User: What surface does this nanobody cover on its target, a Bacteroidota protein containing a secretion system C-terminal sorting domain?

Target: MLHVFPNPANQYVVNAYKLDKEGELSIVSQDGRIVHTQIINPGQNQVVVRVNYLTSGIYVARMVEGKKVHSTKFTVK

Starting nanobody: QVQLQESGGGLVQAGGSLRLSCAASGSISSNYLMTWYRQAPGKQREWVATMNSDGYKNYASSVEGRFTLSRDNAKNTVYLQMNSLKPEDTAVYYCNLSQGRGSYWGQGTQVTVSS

A model of the two together, with the target as the first chain:
Amino acid sequence: MLHVFPNPANQYVVNAYKLDKEGELSIVSQDGRIVHTQIINPGQNQVVVRVNYLTSGIYVARMVEGKKVHSTKFTVK
Amino acid sequence: QVQLQESGGGLVQAGGSLRLSCAASGSISSNYLMTWYRQAPGKQREWVATMNSDGYKNYASSVEGRFTLSRDNAKNTVYLQMNSLKPEDTAVYYCNLSQGRGSYWGQGTQVTVSS
């Protein structure tokens, strides 16, 4: 499960998640470029990513846990 | 394939500074992510900072304002300038390069901050 807010985002996006094991969170631009990545751990349930440096547009937050992939779209203003 | 080599670790007193280097060699794409992680004994691997190939940077809240990413494109090297070091920054620091489907790790460099 992966939820992102605020949507639209201006300064940052909160990525709320649940994991059973170590995973990887990525932010992907509409043209497919990965603009951010970090390892995320089950002991936490959310991470904040600064997005004020990103061009306005549609982005995808993607969470990979082993073979499981969760994605959700959000807009950067 | 890509090979990464970290350097710049060492022993420093609290309040001091170190600059870590992550030098990349091999076939490096124009679209990559260079990420620093750290791991202290008995603890989970912790994300520190990420820079993408366009120069966008993100930092963990625990290091923001103290650590700064930079790079030298001519040397394919990313730097982590670590200022105002604290004993809790003690860890092995690893760099990671992600491009396409590839994920590449260095061997790590030890940073030890004494009180």

Reply: It covers the target's strand from Val35 to Ile39, a second strand around Arg50, and loop residues including Glu22, Arg33, Ile34, Asn41 and Tyr53. The binder meets them with CDR1, CDR2 and framework side chains. Numbering is sequential along each chain, with no antibody scheme. All structures and binding effects here are computed; none of these binders has been made or tested.

User: Each trial alters the template, meaning the best design so far. What does L33M/D54S do?

Reply: Predicted binding is much weaker, and the binder has no reliable placement. Its Leu33 in CDR1 normally rests on target Ile34, His36 and Thr37, while its Asp54 in CDR2 forms a salt bridge with target Arg33. Methionine is more flexible and serine is uncharged, so either swap could contribute.

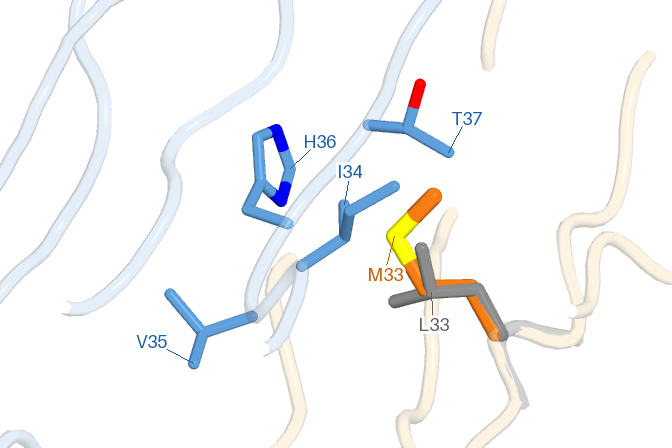
L33M overlaid on the template's pose, with the old side chain gray, the new one orange, and target Ile34 to Thr37 blue. Dashes in these pictures mark polar contacts in a single prediction; a bond that most other predictions lack is treated as absent in the text.

User: And N58D, in CDR2?

Reply: It makes predicted binding far weaker, leaving no dependable pose. Binder Asn58 lies against target His36 and Arg50 and hydrogen-bonds to the Arg50 backbone. An acid might seem suited to an arginine, but aspartate lacks the amide's hydrogen-bond donor, which may matter more here.

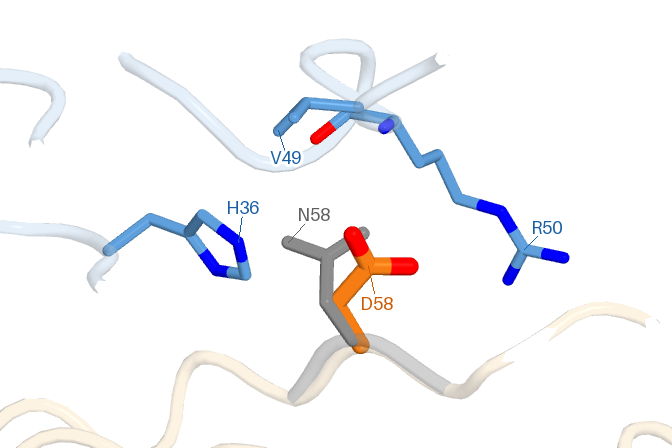
N58D overlaid on the template's pose, near target His36, Val49 and Arg50.

User: What about K57A, next door?

Reply: Predicted binding is stronger, and K57A enters the template. The binder's lysine only grazes target Tyr53, and the alanine only grazes target Arg50, but binder Thr50 gains packing against target His36. Removing a long, positive side chain near an arginine may let CDR2 settle better.

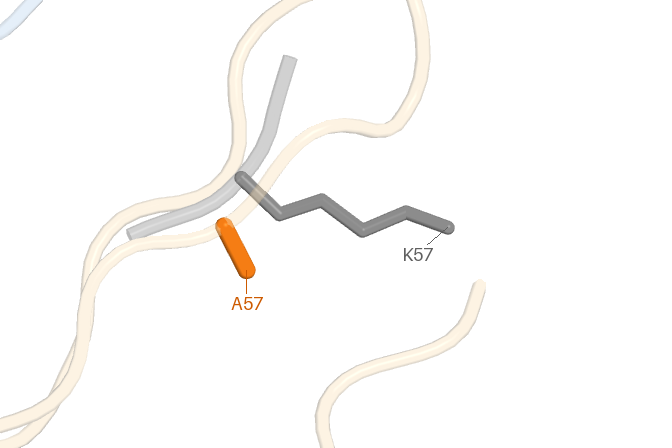
K57A, with no target residue close enough to draw.

User: How does Y56I/N58Q fare in the same loop?

Reply: Predicted binding turns much weaker. Binder Ile56 still meets target Tyr53, and binder Gln58 keeps the hydrogen bonds to target Tyr53 and the Arg50 backbone. However, its packing shifts from Arg50 to Tyr53, and binder Thr50 loses its packing on target His36. The pair seems to disturb the loop's fit.

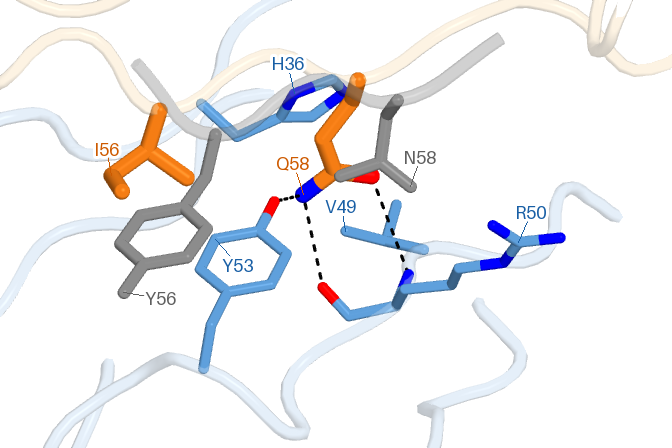
Y56I/N58Q beside target His36, Arg50 and Tyr53.

User: What happens with N31Y/A57T?

Reply: The prediction is for far weaker binding, with no convincing pose. In the template, binder Asn31 in CDR1 leans on target Arg33, and binder Ala57 is at the edge of the interface. Both swaps add bulk, but their effects cannot be separated.

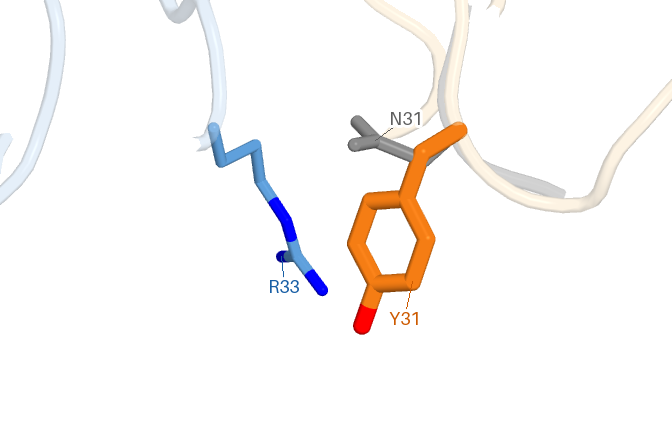
N31Y overlaid on the template's pose, beside target Arg33.

User: And L33P/T50I?

Reply: Much weaker binding is predicted, and the complex becomes uncertain. Binder Leu33 spans target Ile34 through Thr37, and binder Thr50 in CDR2 hydrogen-bonds to the target's Thr37 backbone. Proline shortens the reach and constrains the backbone, while isoleucine lacks threonine's hydroxyl, so both could loosen the hold on this strand.

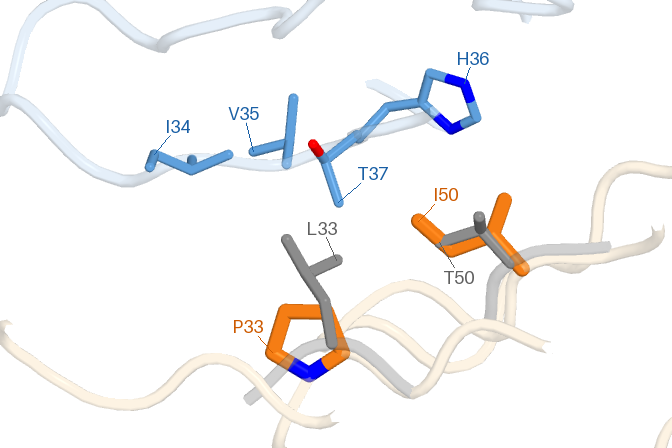
L33P/T50I overlaid on the template's pose, along target Ile34 to Thr37.

User: What comes of T35R/N58G?

Reply: Predicted binding is far weaker, without a trustworthy pose. Glycine removes the side chain that binder Asn58 sets among target His36, Arg50 and Tyr53. Binder Thr35 in CDR1 only brushes target Thr37, but a long, charged arginine might not fit there.

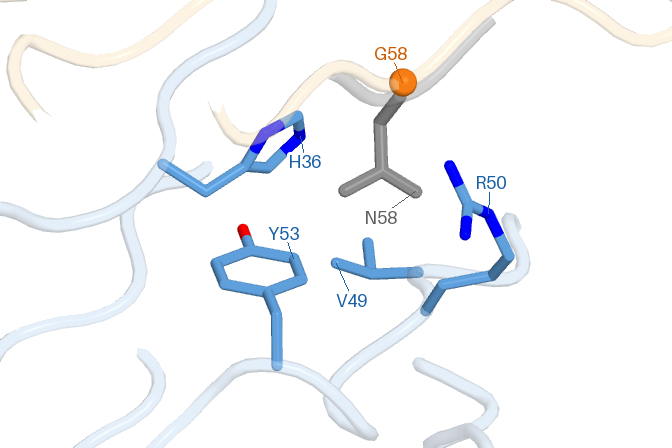
N58G overlaid on the template's pose, near target His36, Arg50 and Tyr53.

User: Does L33V/T50H change things?

Reply: It gives much weaker predicted binding and no settled placement. Valine has less reach than binder Leu33 across target Ile34 to Thr37. Histidine is polar like binder Thr50, but its ring may crowd target His36 or miss the backbone hydrogen bond.

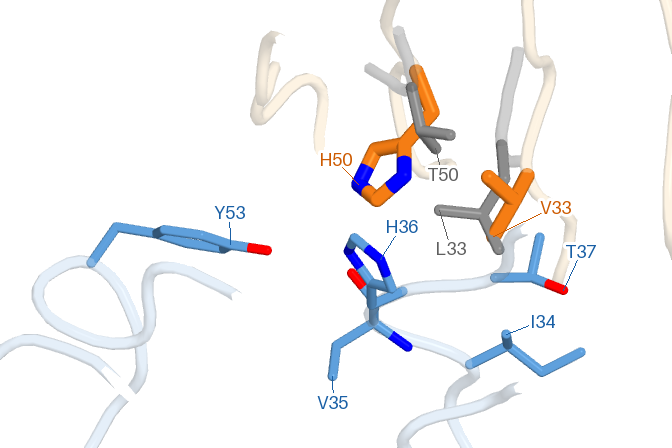
L33V/T50H with target Ile34 to Thr37 and Tyr53.

User: How about N31R/T35Y, both in CDR1?

Reply: Binding is predicted to be far weaker, and no clear pose emerges. The arginine replacing binder Asn31 would face a like charge in target Arg33, and the tyrosine replacing binder Thr35 would need extra room near target Thr37. Repulsion and crowding are both plausible.

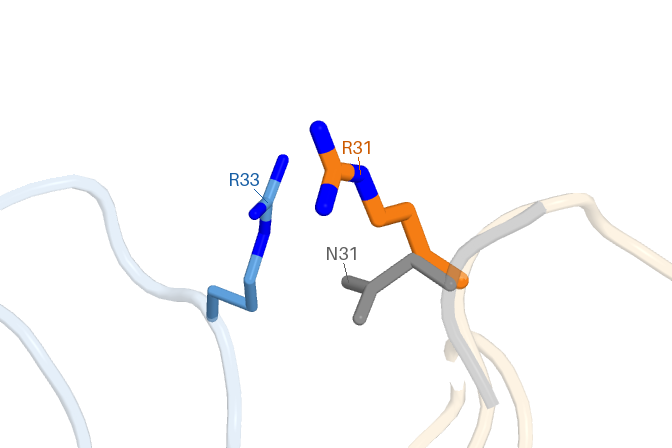
N31R overlaid on the template's pose, beside target Arg33.

User: What does Y56I do alone?

Reply: Predicted binding is weaker, though less drastically than with Y56I/N58Q. The isoleucine still touches target Tyr53, yet binder Thr50 loses its packing on target His36, and binder Asn58 its packing on target Arg50. The tyrosine's broad ring may help position these other CDR2 residues.

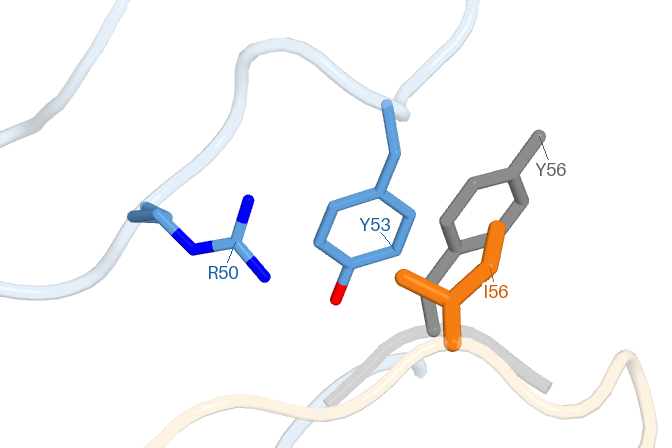
Y56I near target Arg50 and Tyr53.

User: And L33V/Y56R?

Reply: Weaker binding is predicted, in a different pose. Binder Val33 meets target Gln38 instead of the Ile34 to Thr37 stretch, and binder Arg56 meets target Val48 instead of Tyr53. The original side chains may together help fix where the nanobody sits.

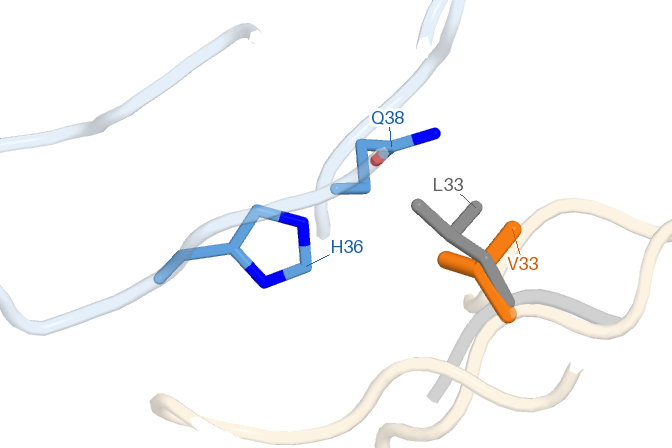
L33V near target His36 and Gln38, with the old binder overlaid on the new pose.

User: What is the effect of N52I/A57D, in CDR2?

Reply: Predicted binding becomes much weaker, and the placement is unreliable. Binder Asn52 only skims target Val35 and Tyr53, and binder Ala57 scarcely reaches target Arg50. Such light contacts do not explain the result, although the loop's own shape may be affected.

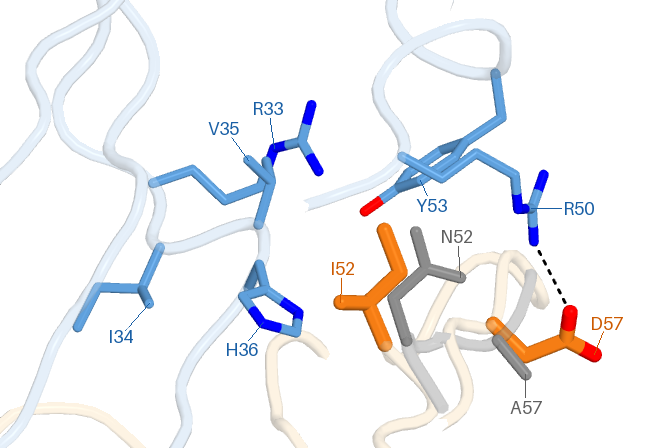
N52I/A57D with target Arg33 to His36, Arg50 and Tyr53.

User: How does N31L/T35V turn out?

Reply: Far weaker predicted binding results, with no credible pose. Both swaps replace polar groups with nonpolar ones, at binder Asn31 by target Arg33 and at binder Thr35 by target Thr37. Valine is about threonine's size, so crowding alone seems unlikely to explain all the results at this pair of positions.

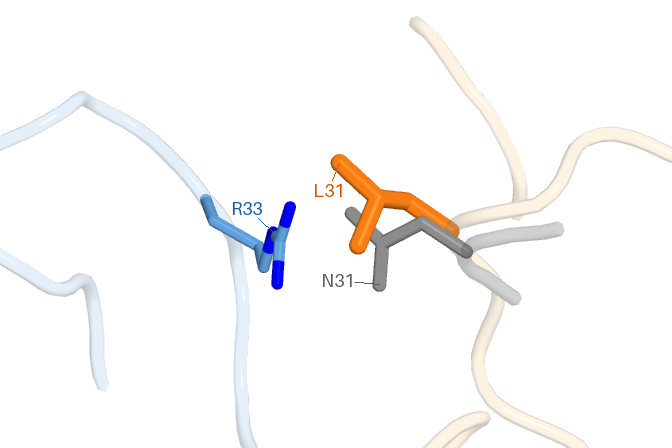
N31L overlaid on the template's pose, beside target Arg33.

User: What about N58Q/S98T, which reaches into CDR3?

Reply: Predicted binding is much stronger, and both swaps join the template. Binder Gln58 keeps the packing on target His36 and Arg50 and the bond to the Arg50 backbone, while giving up the hydrogen bond to target Tyr53. Binder Thr98 brushes target Thr37, where serine has no lasting contact, and binder Trp105 now packs against target Ile39. Neither swap can take sole credit, and the contrast with Y56I/N58Q suggests that glutamine's effect depends on the rest of the binder.

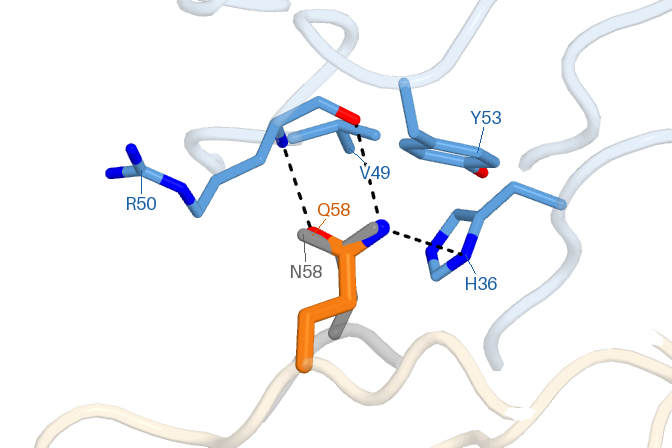
N58Q among target His36, Val49, Arg50 and Tyr53.

User: From there, what does L33P/Y56L do?

Reply: It leaves predicted binding far weaker and the pose unresolved. Binder Tyr56 in this template hydrogen-bonds to target Asn52 as well as resting on target Tyr53, and leucine has neither its hydroxyl nor its ring. Proline also removes binder Leu33's reach along the strand.

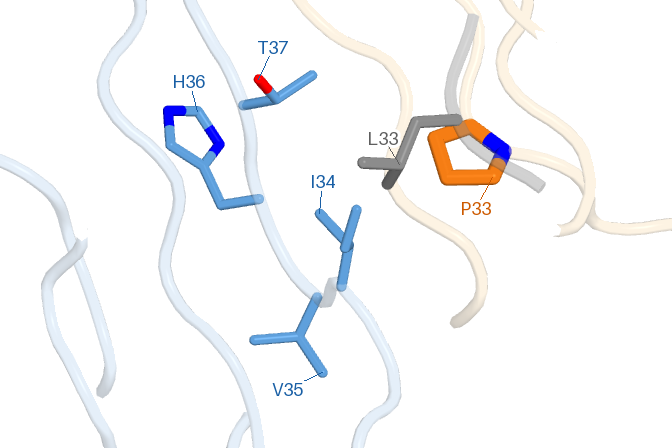
L33P overlaid on the template's pose, along target Ile34 to Thr37.

User: And Y56R/T98N?

Reply: Predicted binding is weaker. Binder Arg56 keeps contact with target Tyr53 but loses the hydrogen bond to target Asn52. Binder Asn98 only grazes target Glu24, Ile34 and Thr37. Binder Gln58 gains a hydrogen bond to target Tyr53, apparently not enough to compensate.

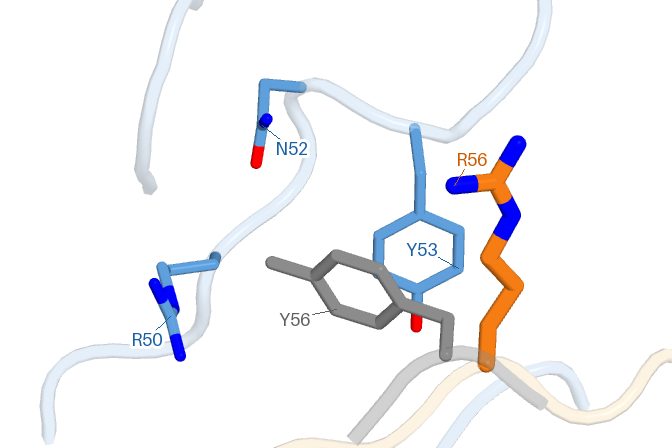
Y56R near target Arg50, Asn52 and Tyr53.

User: What happens with Y56G?

Reply: Much weaker binding is predicted, with no dependable pose. Glycine offers no side chain for target Asn52 or Tyr53 and makes the loop more flexible. Since this swap comes alone, it shows directly how much the prediction depends on binder Tyr56.

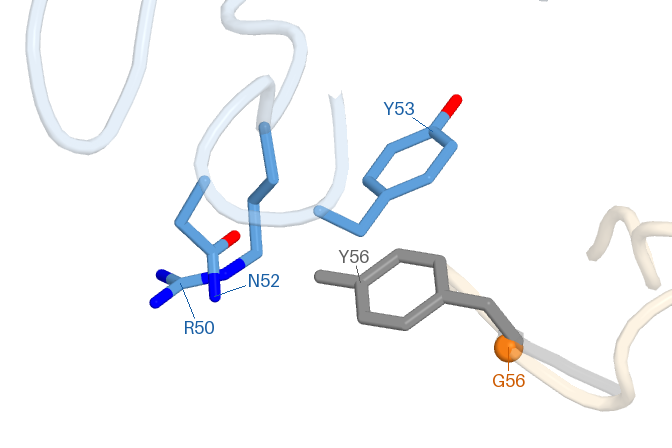
Y56G overlaid on the template's pose, near target Arg50, Asn52 and Tyr53.

User: How does Y56N/Q58N compare?

Reply: Its predicted binding is far weaker, and its placement is uncertain. Asparagine is too small to mimic binder Tyr56 against target Tyr53, and it shortens binder Gln58 beside target His36 and Arg50. Earlier templates accommodate Asn58, so losing the tyrosine is the likelier cause, though this pair does not isolate it.

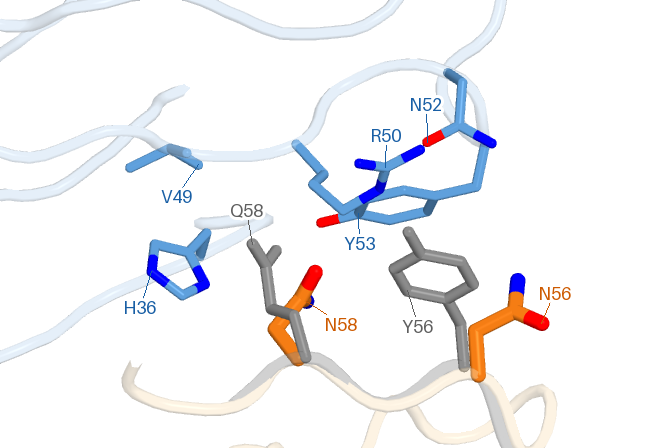
Y56N/Q58N overlaid on the template's pose, near target His36, Arg50, Asn52 and Tyr53.

User: And Y32N/R101T, in CDR1 and CDR3?

Reply: Predicted binding is stronger, so both swaps are kept. Neither position has a lasting target contact before or after, but binder Glu64 regains the salt bridge with target Arg50 seen in the starting design. The effect is presumably indirect, and the contacts do not reveal which swap is responsible.

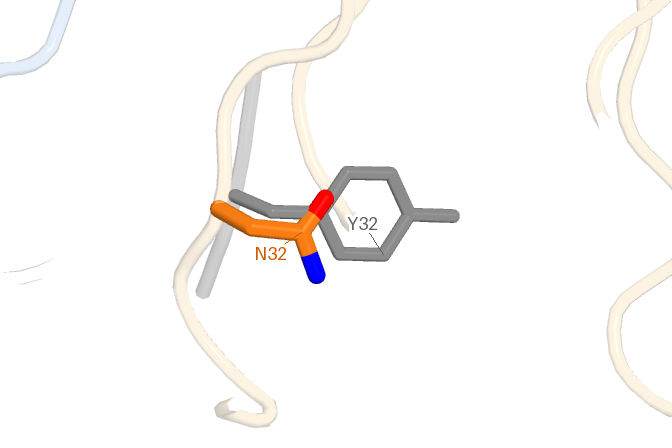
Y32N, with no target residue close enough to draw.

User: Which design comes out best overall?

Reply: The one carrying Y32N/K57A/N58Q/S98T/R101T. Its predicted binding is much stronger than the starting nanobody's, and its interface is modelled with confidence.

Final nanobody: QVQLQESGGGLVQAGGSLRLSCAASGSISSNNLMTWYRQAPGKQREWVATMNSDGYAQYASSVEGRFTLSRDNAKNTVYLQMNSLKPEDTAVYYCNLTQGTGSYWGQGTQVTVSS

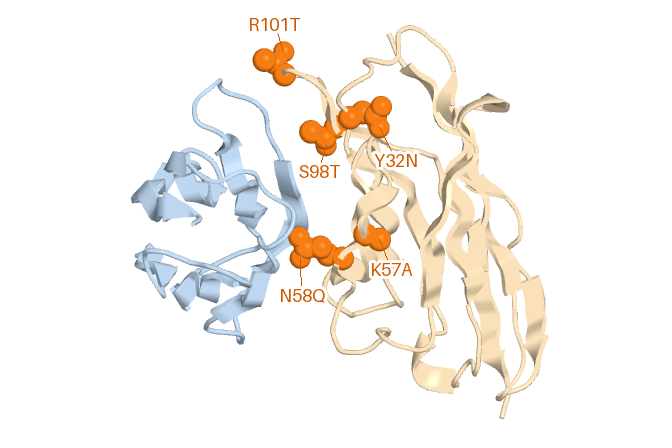
The final complex, with the target pale blue, the binder pale orange, and side chains that differ from the start as orange spheres.

User: So what does this target want from a binder?

Reply: The predictions favor nonpolar packing combined with hydrogen bonds to the target's backbone. Binder Leu33 covers target Ile34 to Thr37, and the small hydroxyl-bearing Thr50 bonds to that strand, although both are only ever swapped in pairs. The clearest preferences are for tyrosine at binder position 56, against target Asn52 and Tyr53, and a neutral amide at 58, against target His36 and Arg50. Alanine is favored over lysine at 57.

The framework supplies the rest, though no trial varies it. Binder Tyr37, Arg45 and Trp105 gather around target Ile39, binder Trp47 covers target His36 and Gln38, and binder Gln44 meets target Asn41. Binder Arg45 and Glu64 pair with target Glu22 and Arg50, respectively.

The predictions argue against replacing binder Tyr56 or putting aspartate at 58. Less certainly, since the evidence comes from paired swaps, they disfavor shortening binder Leu33 and placing bulky or nonpolar residues at binder positions 31, 35 and 50.